User: The target is the ASC-1 transcription coactivator from Foxborovirus.

Target sequence: MTHNTLTAQMFDALASVDLGSGDATHTGDRVDVSVYAPFDNGEERELVISRDRAYPDGLGWRTYGDYTGERHHRTIGDVVDYVGWYAQRYGDVEPVAPVALRLFDGGATVAV

Starting minibinder: SVEFEVNFDGSLESAEAIVFGLDAYFMRLARKYGFDSESAKKVFELFDKLMDLLFDAKARGEFTEEEKEEFKKLLKEALYYLRIYIEENQ

Structure prediction before any mutation:
């Protein structure tokens, strides 16, 4: 499987991710995600995704994001989860708790 | 008063649910109340550290025992400051 084919699969997988006012673009061997802060006149934050050539067996993914820096991920699914989090944390996507977290007046309960 | 019920069992699945859920909860409050207080800055920083620890472990496929203990320590600290943050804005 070529690097471009895997990166195209990554880009396609991001179609399921809510980026709010942001978007993702695919160019060659990388995917660029842009999100926009809900504050500070909509400051743009970038997250760059590429194949992680330093990852053992060359099968992993590398992200480099504004504020978060470099991180490594094993699978496309891990990157999808990370991009979703990034869009909620640094973008304008409404943060949502996982189904195991219950929120109530005066506190929060996390079932783990 | 503010109460948390969080139980980390040492697994990646447990840690992922905790960090993503609590960070989302914090960020909803922070969009409403702002990020300027010392408590908000501490919570933000601590969840960044928890996320780093989680993703390092995910890249290997599991937590080491040392990482499990560090996760518990950071989580306790984050919840301490999150409680303060919530109480400051009640």
């Amino acid at each position: 499987m070529t690097h471009n084919t895997l990166t195209a699969q990554m880009f396609d997988a991001l179609a399921s991710v809510d980026l709010g006012s942001g978007d993702a673009t695919h160019t060659g061997d990388r995917v660029d995600v842009s999100v926009y802060a809900p504050f500070d006149n909509g400051e743009e934050r970038e997250l760059v995704i590429s194949r992680d050539r330093a990852y053992p067996d060359g099968l992993g993914w590398r992200t480099y994001g504004d504020y978060t820096g470099e991180r490594h991920h094993r699978t496309i699914g891990d990157v999808v989860d990370y991009v979703g989090w990034y869009a909620q944390r640094y973008g304008d996507v409404e943060p949502v708790a996982p189904v195991a977290l219950r929120l109530f007046d005066g506190g929060a309960t996390v079932a783990v | 008063s503010v109460e948390f019920e969080v139980n980390f069992d040492g697994s990646l699945e447990s840690a992922e649910a905790i960090v993503f859920g609590l960070d989302a909860y914090f960020m909803r409050l922070a969009r409403k109340y702002g990020f300027d207080s010392e408590s908000a800055k501490k919570v933000f920083e601590l969840f960044d550290k928890l996320m780093d620890l989680l993703f390092d472990a995910k890249a290997r496929g599991e937590f080491t025992e040392e990482e499990k203990e560090e996760f518990k320590k950071l989580l306790k600290e984050a919840l301490y400051y999150l409680r303060i943050y919530i109480e400051e804005n009640q």

None of these binders has been made or assayed; all structures and outcomes are predictions.

What do E5L and R31N do in the first round?

Expert: Binder Glu5 touches target Thr109 and pairs backbones with Val110, while binder Arg31 hydrogen-bonds to the target backbone at Gln88, Gly91 and Val93. Predicted affinity holds about level, so the start remains the reference. Leu5 pairs with target Ala108 instead, and Asn31 only grazes target Phe39 and Pro95. Arginine's bonds appear dispensable here.

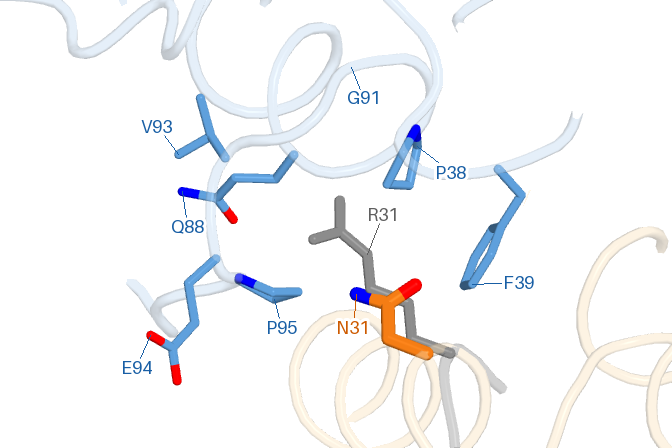
R31N near target Gln88, Gly91, Val93 and Pro95, with the old side chain gray, the new one orange and target residues blue. Dashes in these pictures mark polar contacts in a single prediction; the text counts only contacts that most of the models share.

User: What about M27Q?

Expert: Binder Met27 rests against target Arg89 and Pro95. The change is predicted to destabilize the complex and is dropped. Gln27 keeps both neighbors, but its polar amide probably suits the proline ring and arginine's hydrocarbon stem less well.

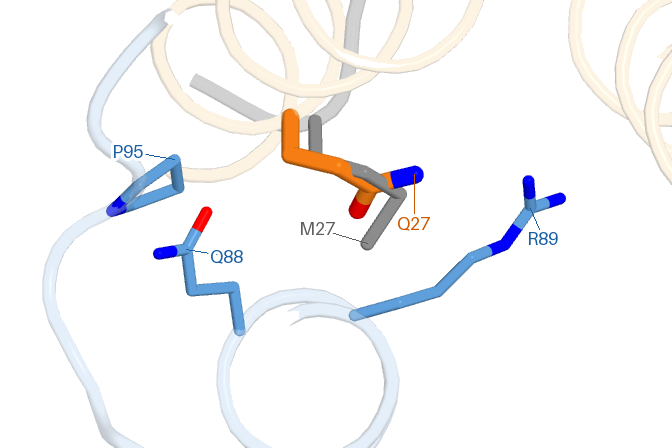
M27Q beside target Gln88, Arg89 and Pro95.

User: And F8N?

Expert: Phe8, in a binder loop, has no lasting target contact. The variant performs much like the reference in silico. Asn8 merely brushes target Val112, suggesting a peripheral position.

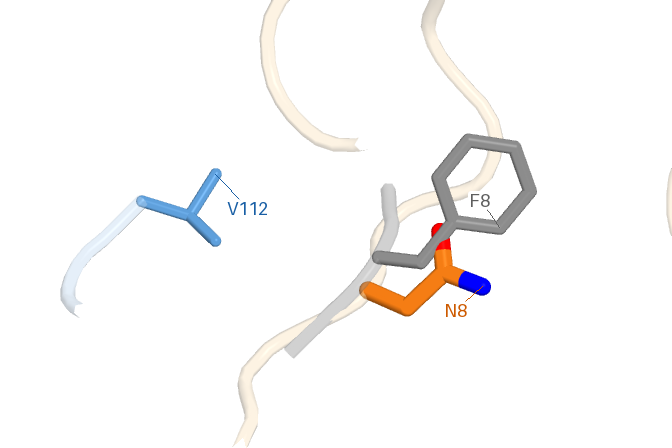
F8N near target Val112.

User: How does E5S fare?

Expert: Glu5, on the binder's first strand, contacts target Thr109 and Val110. Predicted binding is essentially unchanged. Ser5 loses the backbone pairing and only skims Thr109, so this strand arrangement may contribute little.

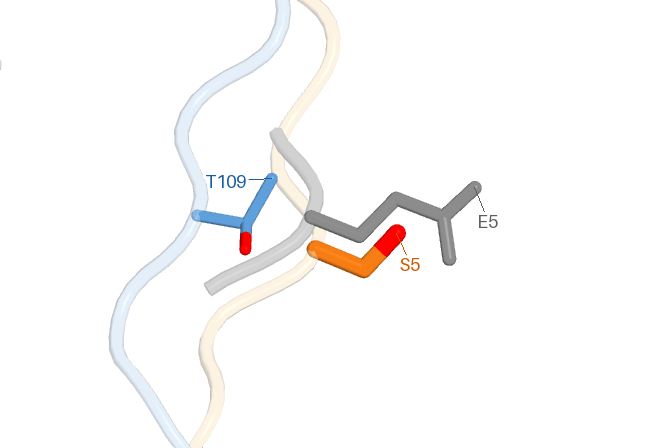
E5S beside target Thr109.

User: What happens with E3A and R31V?

Expert: Binder Glu3 pairs backbones with target Ala108, and binder Arg31 bonds to the target backbone around Gly91. Predicted affinity falls, and the reference stands. Neither new residue holds a steady target contact. Since losing Arg31 is tolerated in round one, the cost may come from Ala3, valine specifically, or the combination.

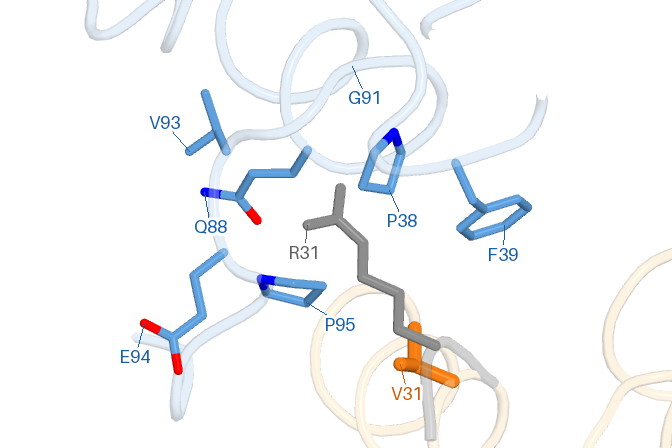
R31V near target Gln88, Gly91, Val93 and Pro95.

User: And D23E with M51V?

Expert: Binder Asp23 hydrogen-bonds to target Trp85 and forms a salt bridge with Arg89; binder Met51 lies against that same tryptophan. This variant is predicted to bind far better and becomes the reference. Glu23 keeps both bonds and, like Val51, leans on Trp85, while binder Phe55 gains contact with target Arg71 and Asp81. The binder's helices may fit more snugly around Trp85, though neither change is tried alone.

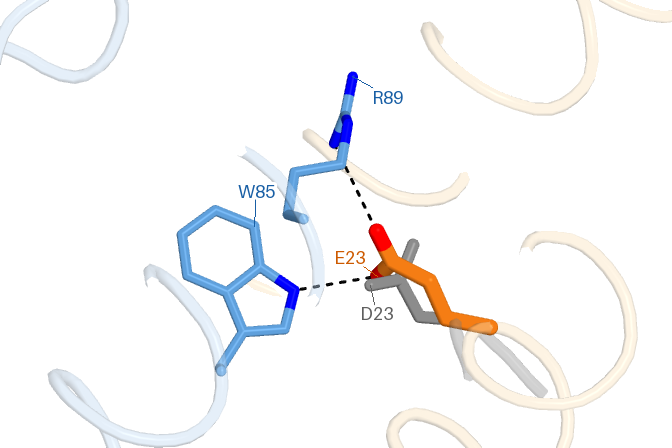
D23E with target Trp85 and Arg89.

User: What do F47S and R83K do?

Expert: Neither Phe47, in the binder's second helix, nor Arg83, in its third, steadily touches the target. The pair outperforms the reference in silico and is carried forward. Ser47 grazes target Arg89, and Lys83 makes no stable contact. Elsewhere, binder Ala24, Arg31 and Phe44 add interactions with target Ala97, Asp92 and Arg89, respectively. Subtle resettling could explain the gain, but the two changes cannot be separated.

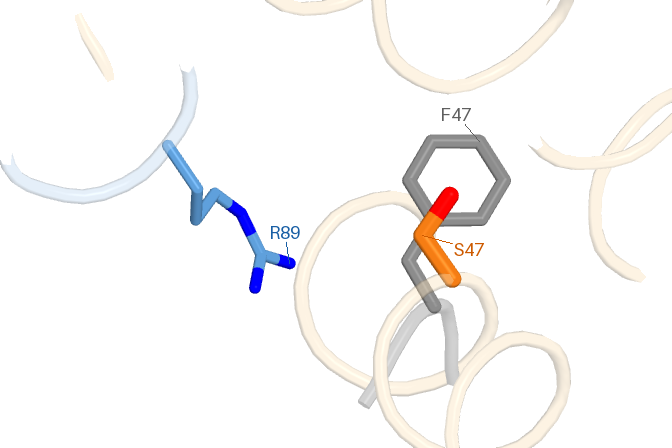
F47S near target Arg89.

User: How about E16Q?

Expert: Glu16, in the binder's first helix, sits near target Asp81, another negative charge. Predicted affinity rises, making this the new reference. Gln16 rests against Asp81 and hydrogen-bonds to it. A neutral amide of similar size likely turns repulsion into attraction.

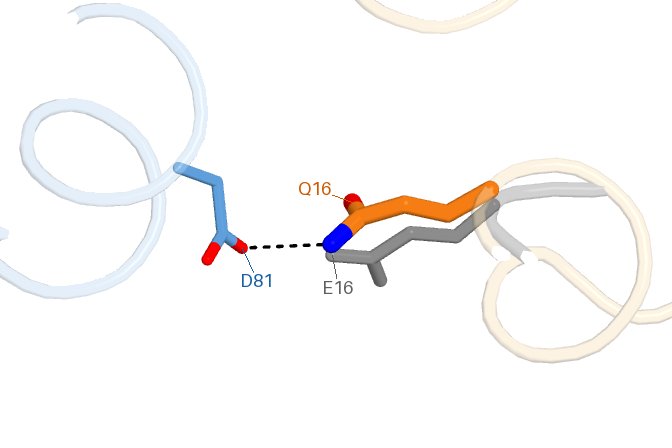
E16Q beside target Asp81.

User: And A17V with L29F?

Expert: Binder Ala17 lightly touches target Pro98 and Ala100, while binder Leu29 has no steady target partner. Expected binding is about the same, so neither change is kept. Val17 settles against Pro98 and Phe29 stays off the target; the extra hydrophobic bulk seems to add little.

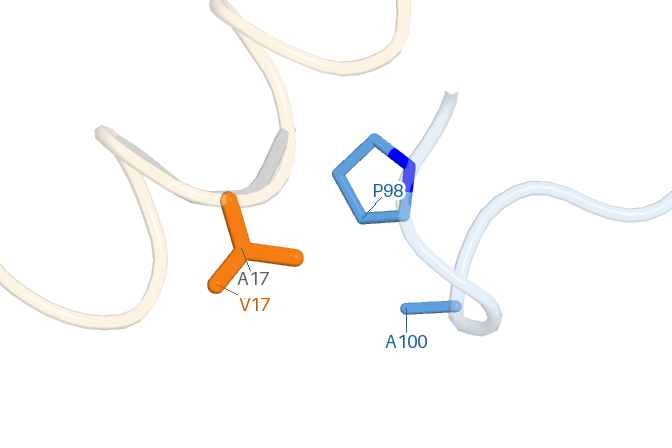
A17V near target Pro98 and Ala100.

User: What about A17R with E23D?

Expert: Binder Ala17 skims target Pro98 and Ala100, and binder Glu23 bonds to target Trp85 and Arg89. The variant roughly ties the reference in silico. Arg17 lies against Ala100, and Asp23 preserves glutamate's interactions. Either acid apparently serves, hinting that Val51 matters in round six, although Arg17 could mask a loss here.

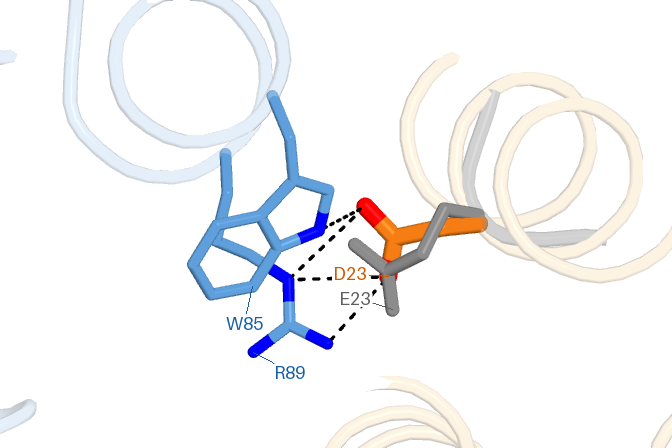
E23D with target Trp85 and Arg89.

User: And A17R with I84K?

Expert: Binder Ala17 has only those glancing contacts, and binder Ile84 has no lasting ones. Predicted affinity hardly moves. Arg17 again meets target Ala100, while Lys84 stays clear of the interface. Position 17 looks permissive.

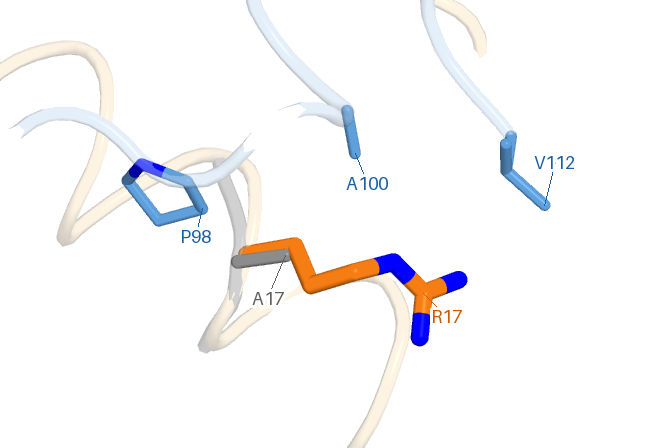
A17R with target Pro98, Ala100 and Val112.

User: What comes of S1M and V2N?

Expert: Binder Ser1 brushes target Phe104, Asp105 and Gly106, and binder Val2 sits against target Leu103. Modelled binding is comparable, and the reference stays. The pose shifts: Met1 disengages, Asn2 grazes Asp105 and Gly106, and binder Glu3 and Phe4 lose target contacts. This end of the strand is probably secondary.

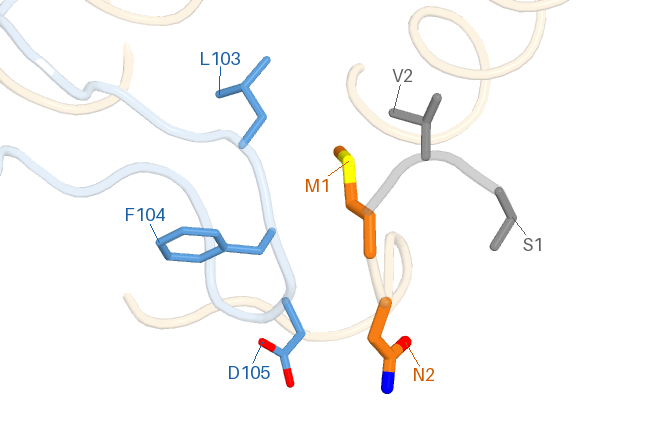
S1M and V2N near target Leu103, Phe104 and Asp105, with the old binder overlaid on the new pose.

User: How do V51F and F55M fare?

Expert: Binder Val51 touches target Trp85, and binder Phe55 lies across target Arg71, Asp81 and Tyr82. The variant is expected to be a much weaker binder and is set aside. Phe51 spreads over Arg71, Tyr82 and Trp85, Met55 loses Asp81, and binder Asp56 loses its salt bridge to Arg71. Crowding at 51, losing the ring at 55, or both may be responsible.

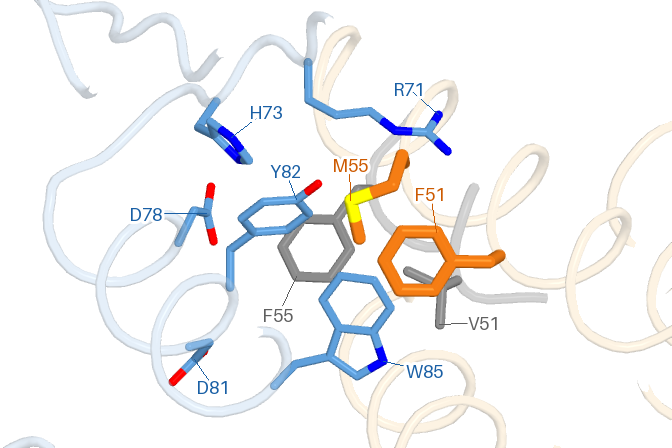
V51F and F55M among target Arg71, Asp81, Tyr82 and Trp85.

User: What about A24L and R60A?

Expert: Binder Ala24 nestles against target Pro95, Val96 and Ala97, and the backbone of binder Arg60 bonds to target Arg74. The pair is predicted to destabilize the complex greatly and is dropped. Ala60 retains its bond. Leu24 reaches target Trp85 and Gln88, while binder Gln16, Met27 and Arg31 each lose some packing. Leucine may wedge the surfaces apart, though its effect is not isolated.

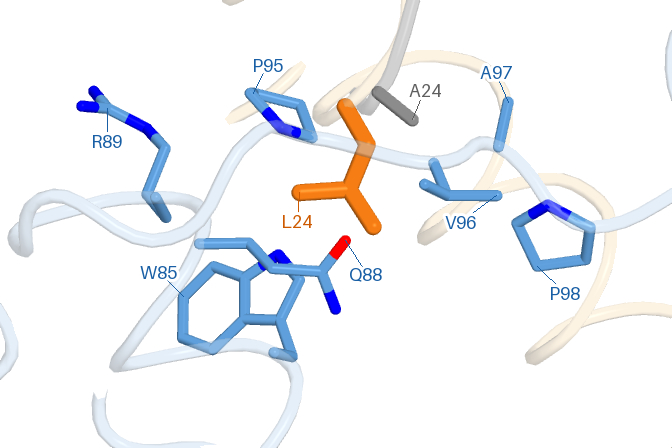
A24L among target Trp85, Gln88, Pro95, Val96 and Ala97.

User: And R28G with A59S?

Expert: Binder Arg28 forms a salt bridge with target Glu94 and bonds to the backbones of Pro95 and Val112; binder Ala59 skims target Tyr55, His72 and Arg74. Predicted affinity stays similar, leaving the reference in place. Gly28 and Ser59 make only faint contacts. The contacts do not explain why so much can be spared.

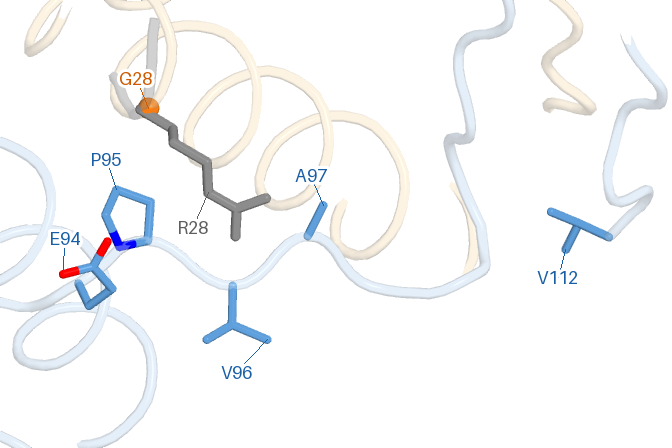
R28G near target Glu94, Pro95 and Val112.

User: What does E23R do?

Expert: Binder Glu23 hydrogen-bonds to target Trp85 and pairs with Arg89's positive charge. The variant is predicted to bind worse and is not kept. Arg23 loses both bonds and the pose shifts, probably because two positive charges now sit together.

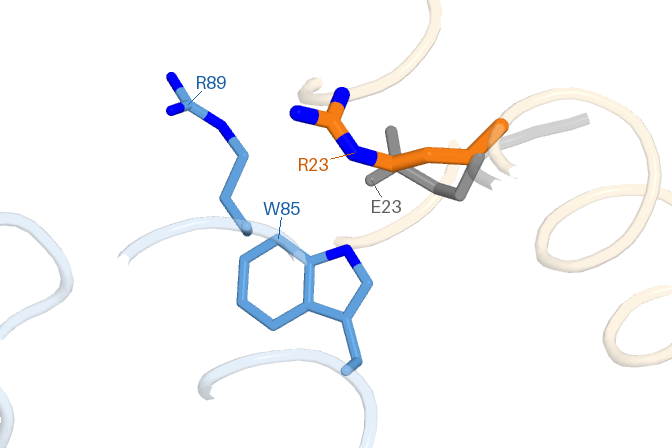
E23R with target Trp85 and Arg89.

User: And E3D with F55L?

Expert: In the reference, binder Glu3 pairs backbones with target Phe104, and binder Phe55 covers target Arg71, Asp81 and Tyr82. The variant underperforms by a wide margin in silico. Asp3 only grazes target Arg102, and Leu55 trades Asp81 for target His73. Binder Glu23 and Asp56 lose their bonds to target Trp85 and Arg71. Together with round thirteen, this suggests the aromatic ring matters, although neither round isolates it.

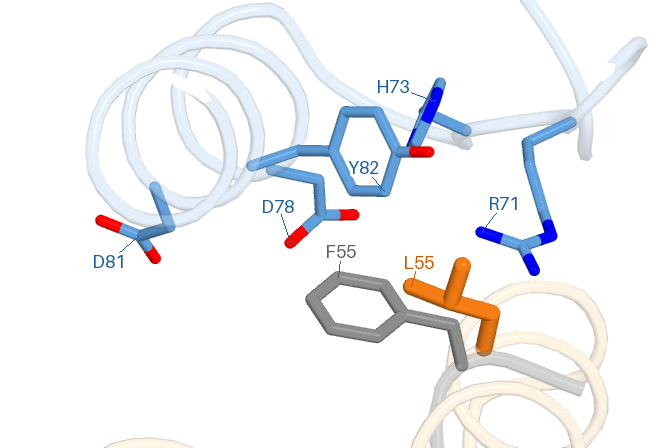
F55L among target Arg71, His73, Asp81 and Tyr82.

User: Which design comes out best overall?

Expert: The reference from round eight, carrying E16Q, D23E, F47S, M51V and R83K, is predicted to bind far better than the start, with a confidently modelled interface.

Its sequence: SVEFEVNFDGSLESAQAIVFGLEAYFMRLARKYGFDSESAKKVFELSDKLVDLLFDAKARGEFTEEEKEEFKKLLKEALYYLKIYIEENQ

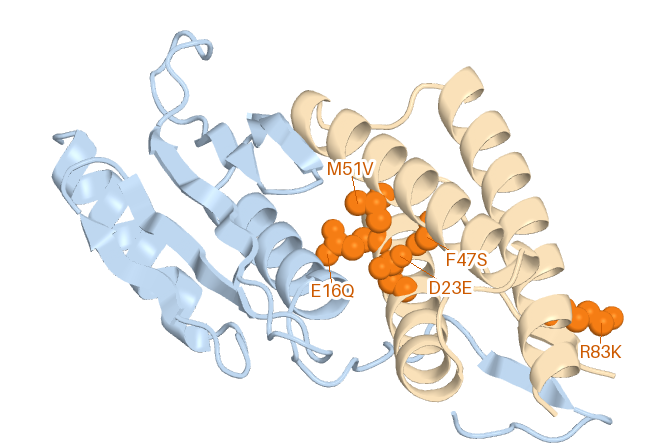
The whole final complex, with the target pale blue, the binder pale orange and side chains that differ from the start as orange spheres.

User: What does this target want from a binder?

Expert: The predictions favor two binder helices fitted closely around the target helix bearing Asp81, Tyr82, Trp85 and Arg89. On the first, they favor neutral Gln16 beside target Asp81, either acid at 23 for target Trp85 and Arg89, hydrophobic Met27 against target Pro95, and probably a small residue at 24.

On the second, they appear to favor compact Val51 and aromatic Phe55. Salt bridges surround these in the model, joining binder Asp48 to target Arg89, binder Asp52 and Asp56 to target Arg71, and binder Lys58 to target Asp78 and Asp81, though no round varies those binder residues.

Binder positions 1, 2, 5, 8, 17, 28 and 59 seem tolerant of the changes tried. The predictions argue against negative charge at 16, positive charge at 23 and a polar amide at 27. On the less certain evidence of paired changes, they also disfavor extra bulk at 24 or 51 and losing the ring at 55.